Designing a nanobody against a DUF86 domain-containing protein

Target, a DUF86 domain-containing protein from Catalimonadaceae (possibly one domain of it): MKEEDQYHLNNIANYISEIESYVQGMEYQDFQGEEEVRMTVVENLQHIGQAASLLSEDFTSQFTDVDYHVLDTFKAVKFDNAWEHGHEQIWSVITNDLPQFRDLIMTETERADIPEDDDLMEQ

Starting nanobody, numbered sequentially along its chain: EVQLVESGGGLVQTGDSLRLSCAASGSTHWIIAMAWFRQAPGKQRELVARVRRDGSTKYADFAKVRFTISRDTAKQTVYLQMSSLRPEDTAVYYCAVLVLFNLYWGQGTQVTVSS

Backbone model:
Amino acid sequence: MKEEDQYHLNNIANYISEIESYVQGMEYQDFQGEEEVRMTVVENLQHIGQAASLLSEDFTSQFTDVDYHVLDTFKAVKFDNAWEHGHEQIWSVITNDLPQFRDLIMTETERADIPEDDDLMEQ
Amino acid sequence: EVQLVESGGGLVQTGDSLRLSCAASGSTHWIIAMAWFRQAPGKQRELVARVRRDGSTKYADFAKVRFTISRDTAKQTVYLQMSSLRPEDTAVYYCAVLVLFNLYWGQGTQVTVSS
């Protein structure tokens, strides 16, 4: 794994954790009423999309089960003509899907940190 | 990427029923909702019905009584059962799938309801 890809993966994981912190203990109705929280969540989603778009093709092509390119679409997240549904869509993604991506990212970063005692294995 | 294949359209008479089907393939794990839209000549595309992955549904006012949306999660297929069809239901019906924040569209299937 390239050092640049590791940097972007760490950023994505950090932005996900920030989102989780901002909405901790909330229900959807709380989220719907908290404009400042929603704007911060959208900013973090956009940062996730920007970081995901910088992952190398060499990296992303190795993970067919994890489609990191689906995160690229986060760059354009807004509250536009889906106002009556935009808050629900964002809430669904941050509560149901982002934790899965964080878990996948942690798995990939743990593989990159394979302990040196595995150095006894022939390559 | 998601690919969508619609089927079930055709020419029918007022009062008839039709069932539309749409099968999603490709990167379907991140699908959060599936929907049907329609577009009549000279009009804007409008939502008919959508179903979320938790099973919740929403219908346009014109569809609430006569149409039923359903999803087969194992097949990643969404259906639209249309009953008591009227000439004003004549349109191209489009399958749509929401993958996180991205909306993918099918090519559409024509439904024509004659008097």
């Amino acid at each position: 794994m390239k050092e640049e890809d590791q940097y972007h993966l760490n950023n994505i994981a950090n932005y996900i954790s920030e989102i989780e912190s901002y909405v901790q203990g909330m229900e959807y109705q709380d989220f719907q009423g908290e404009e400042e929280v929603r704007m911060t969540v959208v900013e973090n989603l956009q940062h996730i999309g920007q970081a995901a778009s910088l992952l190398s093709e060499d990296f992303t092509s190795q993970f067919t089960d994890v489609d990191y390119h689906v995160l690229d679409t986060f760059k354009a997240v807004k509250f536009d003509n889906a106002w009556e549904h935009g808050h629900e869509q964002i809430w669904s993604v941050i509560t149901n899907d982002l934790p899965q991506f964080r878990d996948l990212i942690m798995t990939e970063t743990e593989r990159a940190d394979i302990p040196e005692d595995d150095d006894l294995m022939e390559q | 990427e998601v690919q969508l294949v619609e089927s079930g359209g055709g020419l029918v008479q007022t009062g008839d029923s039709l069932r539309l089907s749409c099968a999603a393939s490709g990167s379907t794990h991140w699908i959060i909702a599936m929907a049907w839209f329609r577009q009549a000549p000279g009009k804007q595309r409008e939502l008919v019905a959508r179903v979320r992955r938790d099973g919740s549904t929403k219908y346009a006012d014109f569809a609430k009584v006569r149409f039923t949306i359903s999803r087969d999660t194992a097949k990643q297929t969404v259906y639209l059962q249309m009953s008591s069809l009227r000439p004003e239901d004549t349109a191209v019906y489009y399958c749509a799938v929401l993958v996180l924040f991205n909306l993918y569209w099918g090519q559409g299937t024509q439904v024509t309801v004659s008097s």

All structures and binding effects described here are computed predictions, not measurements.

1. Q: What does S27R do to the starting nanobody? A: It is expected to enhance affinity. In CDR1, S27 hydrogen-bonds to target D67, whereas arginine lies against that residue and forms a salt bridge. Pairing the carboxylate with a positive charge probably explains the gain. This design becomes the baseline.

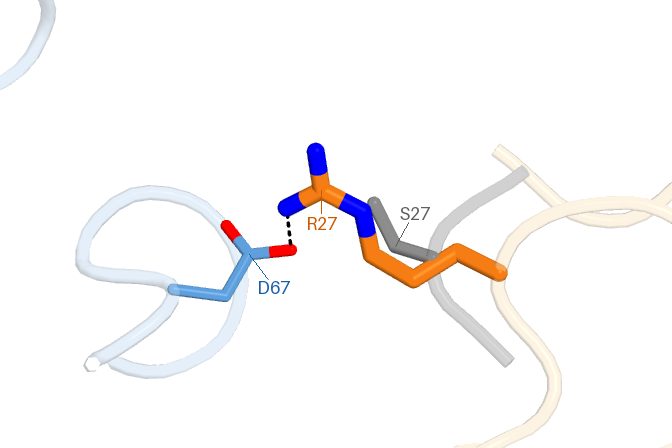
S27R beside target D67, with the old side chain gray, the new one orange and target residues blue. Only one of the repeated predictions is pictured each time, with dashes for its possible hydrogen bonds; the description keeps to bonds found in a majority of the models.

2. Q: How does L98K+F101E compare with the baseline? A: Predicted affinity is far lower, so neither mutation is kept. In CDR3, L98 rests on target W83, E84 and Q89, while binder F101 sits among target L45, F74, V77, Q89, I90 and V93. The variant cannot be placed reliably, perhaps because burying charges at these nonpolar contacts is costly.

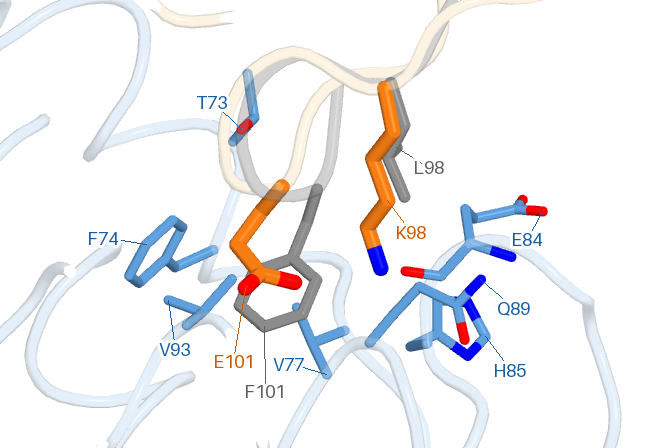
L98K+F101E laid onto the baseline pose, with target F74, V77, E84, Q89 and V93.

3. Q: What follows from I32M+F101P+N102D? A: The design ranks far worse and is set aside. In the baseline, I32 of CDR1 contacts target Q89, and N102 of CDR3 contacts target T73. No dependable pose shows the replacements. Proline removes the aromatic ring at binder position 101 and could distort the loop, though the other mutations may contribute.

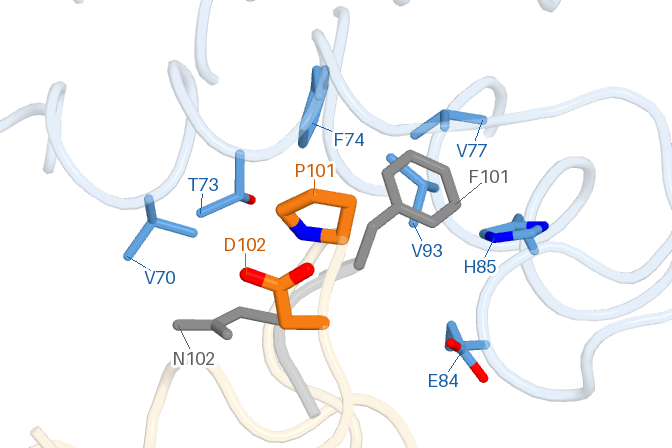
F101P+N102D overlaid on the baseline pose, near target T73, F74, V77 and V93.

4. Q: How does R50Y+L100N fare? A: It is expected to be a much weaker binder, and the baseline stands. R50 in CDR2 lies against target W83 and forms a salt bridge with target E88. L100 in CDR3 nestles among target V70, F74, V93, D97 and F101. The new pose is uncertain, but polar asparagine seems a poor match for that largely hydrophobic patch, and tyrosine cannot supply the salt bridge.

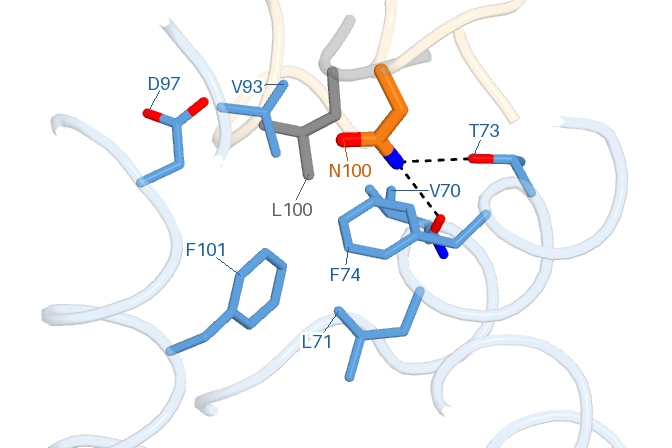
L100N with target V70, F74, V93, D97 and F101.

5. Q: What is the effect of R53E+V99A+L103Y? A: It is expected to reduce affinity sharply and is dropped. R53 in CDR2 hydrogen-bonds to target S92 and pairs with the charge of target D97. In CDR3, V99 grazes target V70 and L103 leans on target W83. Glutamate might repel target D97, but with simultaneous mutations and no trustworthy pose, the cause remains open.

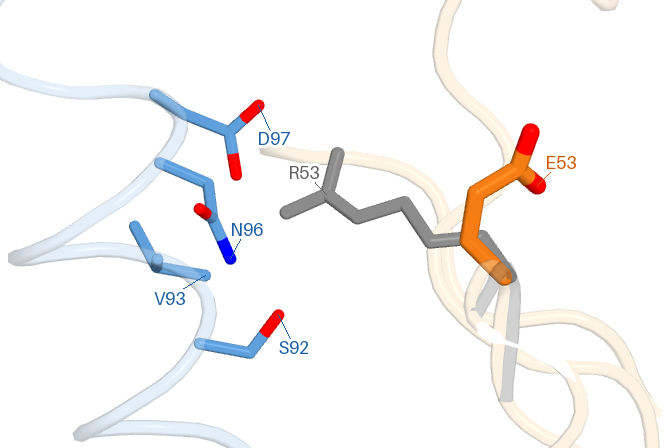
R53E placed on the baseline pose, beside target S92, V93, N96 and D97.

6. Q: Where does W30L+L98D rank? A: It ranks far worse, leaving the baseline unchanged. W30 in CDR1 ordinarily lies against target D97 and F101, and leucine offers less surface there. Aspartate at binder position 98 would bring a negative charge near target E84. Either could matter, although the modelling settles on no clear arrangement.

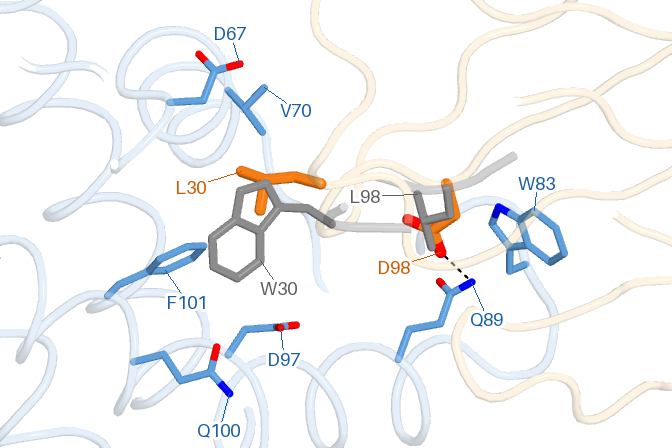
W30L+L98D with target W83, Q89, D97, Q100 and F101.

7. Q: What happens with R50Y+L103D? A: Predicted affinity is about the same, and the baseline is retained. Binder Y50 loses the salt bridge to target E88, but both new side chains still touch target W83. That bridge therefore appears dispensable here, which points to L100N as the likelier problem in round 4.

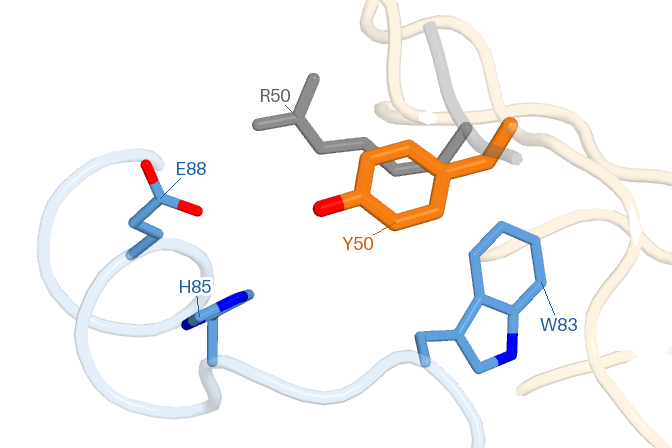
R50Y beside target W83, H85 and E88.

8. Q: How does the nanobody respond to A35L+R52K+L98I? A: Its predicted affinity is much lower, so the mutations are discarded. A35 in CDR1 and L98 both meet target W83, while R52 in CDR2 only brushes target E88. Extra bulk at position 35 or different branching at 98 could crowd the target's tryptophan, though there is no reliable pose to check.

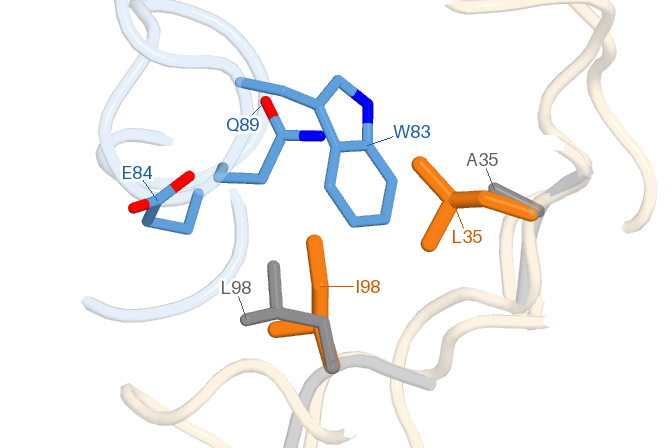
A35L+L98I superimposed on the baseline pose, with target W83, E84 and Q89.

9. Q: What does W30N+L103R yield? A: The variant is expected to be a far weaker binder and is not kept. Its placement is unresolved. Asparagine removes the broad ring that meets target D97 and F101, and arginine puts a long, charged chain near target W83. Together with round 6, this suggests that binder W30 matters, without isolating it.

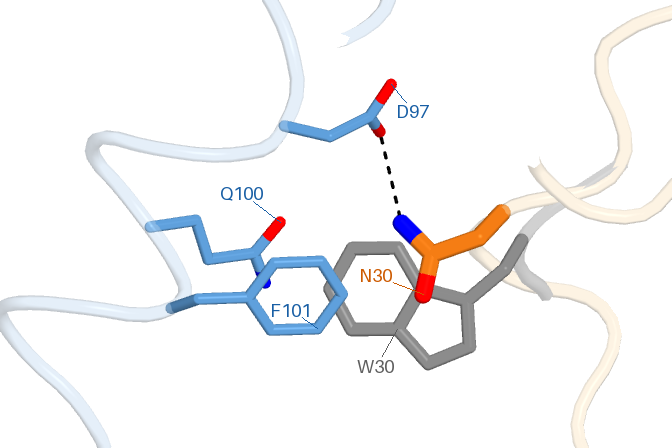
W30N near target D97, Q100 and F101.

10. Q: How does R27F+L100M+F101I compare? A: It ranks far worse, and the baseline holds. Phenylalanine cannot keep the salt bridge to target D67, and the CDR3 mutations reshape the side chains facing target F74 and V93. No convincing complex emerges. Hydrophobic character alone may be insufficient in this loop, although the lost charge clouds that reading.

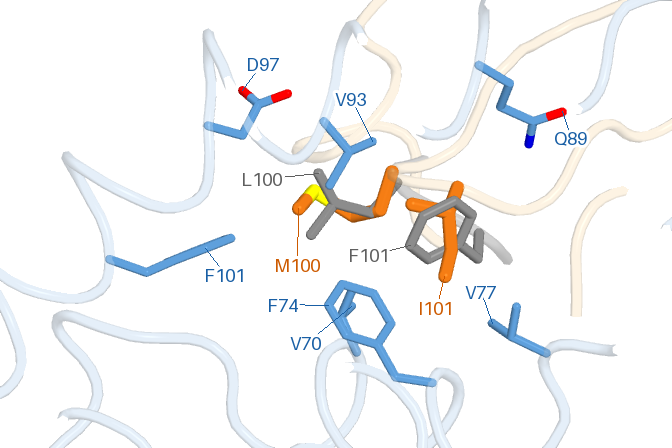
L100M+F101I among target V70, F74, V77, V93 and F101.

11. Q: What comes of R53H+L98F+F101S? A: This set is expected to reduce affinity greatly and is left behind. Histidine is unlikely to maintain the salt bridge to target D97, phenylalanine adds bulk beside target W83, and serine would leave the hydrophobic pocket around target L45 and I90 mostly empty. These are inferences from the baseline, since the variant has no secure pose.

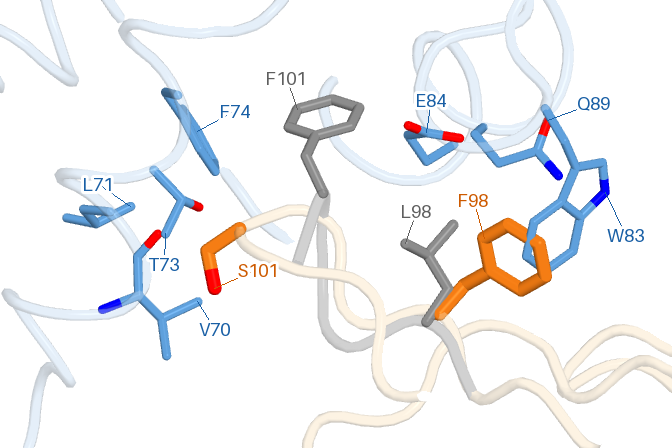
L98F+F101S laid onto the baseline pose, with target F74, W83, E84 and Q89.

12. Q: What does V99T do alone? A: Predicted affinity is far lower, so valine stays. Binder V99 makes only glancing contact with target V70, and threonine is similar in size, yet the variant cannot be positioned with confidence. The contacts do not explain so large an effect; the added hydroxyl might alter the conformation of CDR3.

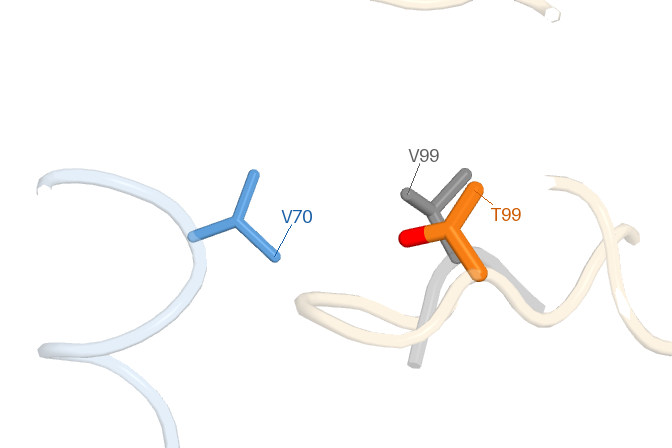
V99T overlaid on the baseline pose, beside target V70.

13. Q: Where does A33R+F101M land? A: It ranks far worse and is not carried forward. Small A33 in CDR1 sits against target W83, where arginine may be hard to accommodate. Methionine replaces a rigid ring with a flexible chain in the pocket lined by target F74, V77 and I90. The resulting geometry is uncertain, and either mutation could be responsible.

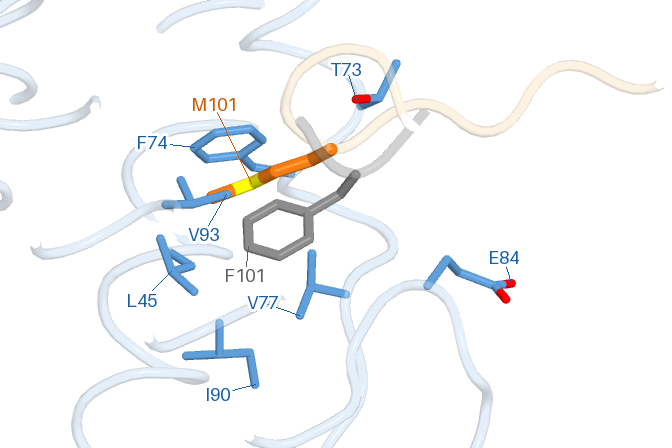
F101M placed on the baseline pose, with target L45, F74, V77, I90 and V93.

14. Q: What is predicted for R27T+L98V+F101I? A: It is expected to be a much weaker binder, so the baseline remains. The mutations remove the charge facing target D67, shorten the side chain on target W83 and take the ring from binder position 101. No firm pose results, and several weakened contacts may add together.

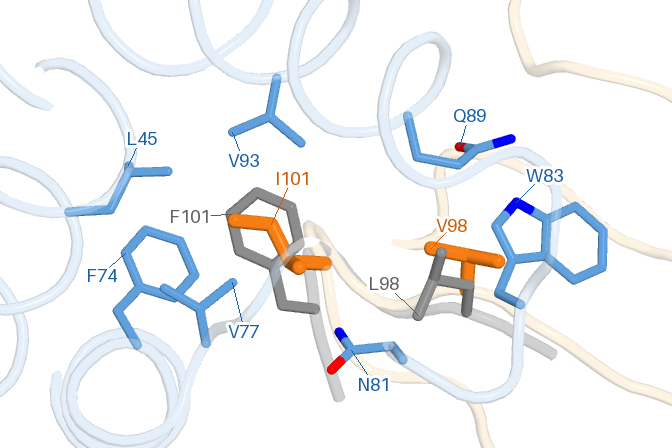
L98V+F101I with target L45, F74, V77, W83 and Q89.

15. Q: How does L98F fare by itself? A: It is expected to reduce affinity steeply, and leucine is retained. Binder L98 fits against target W83, E84 and Q89, whereas the phenylalanine variant finds no dependable placement. Both side chains are hydrophobic, so size or shape is the likely limit. This mutation may also account for much of the loss in round 11.

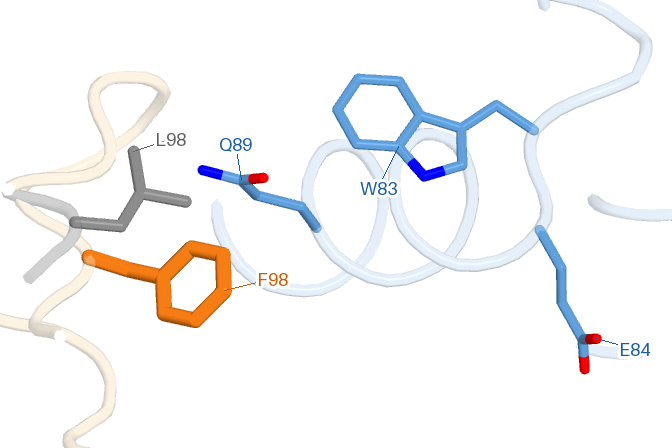
L98F beside target W83, E84 and Q89.

16. Q: What results from I32L+L100F? A: The design ranks about level with the baseline and is not adopted. Binder residue 32 shifts its contact from target Q89 to D97. Binder F100 still meets target V70, F74, V93 and F101, loses target D97, and hydrogen-bonds through its backbone to target Q89. Elsewhere, binder W30 reaches target L104, binder R52 hydrogen-bonds to target Q89, and binder F101 gains a backbone hydrogen bond with target H85, while binder R53 loses a hydrogen bond to target S92. The patch seems to accept a larger hydrophobic residue, at least alongside I32L.

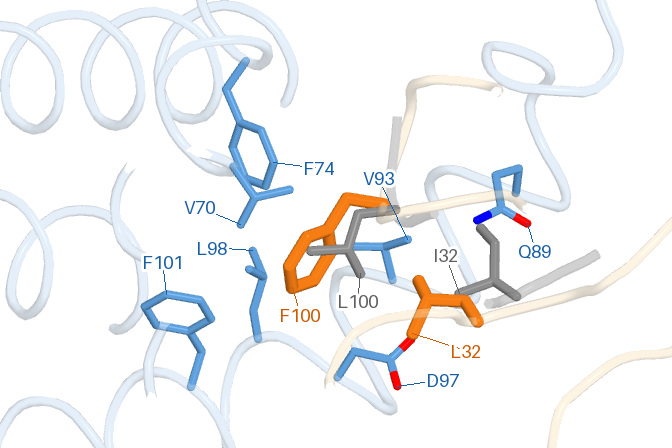
I32L+L100F with target V70, F74, Q89, V93, D97 and F101.

17. Q: How does I32N+A33Q+K58S compare? A: Predicted affinity is higher, making this the new baseline. Binder N32 stays against target Q89 and adds hydrogen bonds to target Q89 and D97. Binder Q33 stays against target W83 and hydrogen-bonds to target W83 and Q89. In CDR2, S58 gives up lysine's faint contact with target E88. Binder N102 also gains a hydrogen bond to target T73, while binder R53 loses one to target S92. The new amides plausibly help by satisfying polar groups that isoleucine and alanine cannot, but no mutation is tested separately.

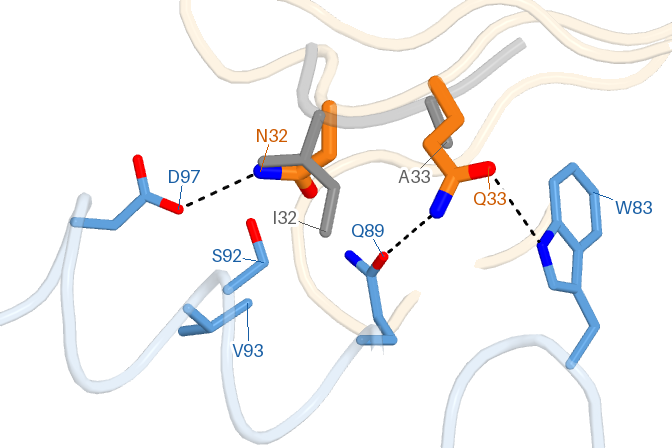
I32N+A33Q near target W83, Q89, S92, V93 and D97.

18. Q: What does S58K+L100I do to this baseline? A: The pair is expected to enhance affinity, and both mutations are kept. Restored K58 again skims target E88. Binder I100 retains leucine's contacts with target V70, F74, V93, D97 and F101, along with the backbone hydrogen bond to target Q89. New hydrogen bonds join binder W30 to the backbone of target V66, and binder R52 to target Q89 and S92. Binder W30, N32 and R50 lose their packing against target D97, Q89 and W83, respectively. The mutated residues' own contacts do not explain the gain, which may reflect a small resettling of the interface.

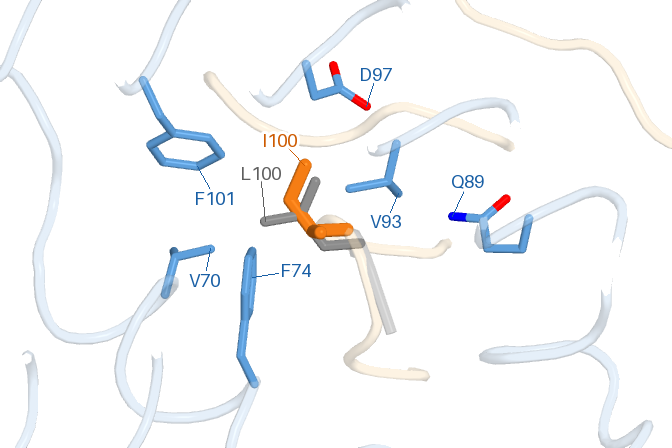
L100I among target V70, F74, Q89, V93, D97 and F101.

The best design overall is S27R+I32N+A33Q+L100I, which ranks far better than the start and has a confidently predicted interface: EVQLVESGGGLVQTGDSLRLSCAASGRTHWINQMAWFRQAPGKQRELVARVRRDGSTKYADFAKVRFTISRDTAKQTVYLQMSSLRPEDTAVYYCAVLVIFNLYWGQGTQVTVSS

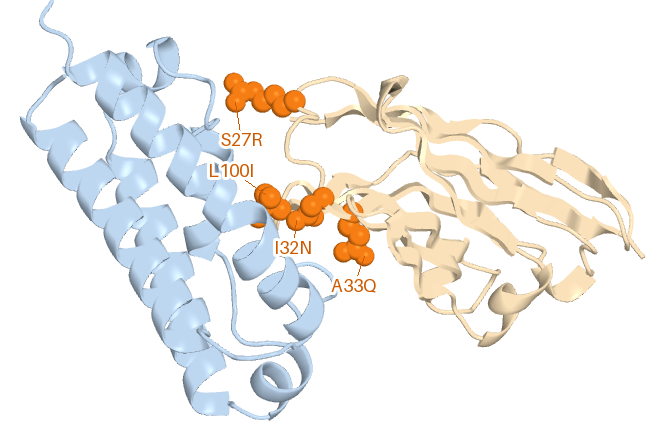
The whole final complex, with the target pale blue, the binder pale orange and the side chains that differ from the start as orange spheres.

Against this target, the predictions favor a closely fitted hydrophobic CDR3. Binder F101 fills the pocket around target L45, F74, V77, I90 and V93, and every variant replacing it ranks far worse, though always with other mutations present. Binder position 100 suits a hydrophobic side chain, with isoleucine in the best design and leucine or phenylalanine also accommodated. Single mutations support keeping binder L98 and V99, while the case for a large ring at W30 rests on combinations.

Around that core, the predictions favor matched polar partners: binder R27 for target D67, binder R53 for target D97, and amides at binder positions 32 and 33 for target W83, Q89 and D97. Binder positions 50 and 103 appear more tolerant. The predictions argue against an aromatic ring at binder position 98 or threonine at 99 and, less directly, against charged or small polar residues at 98, 100 and 101.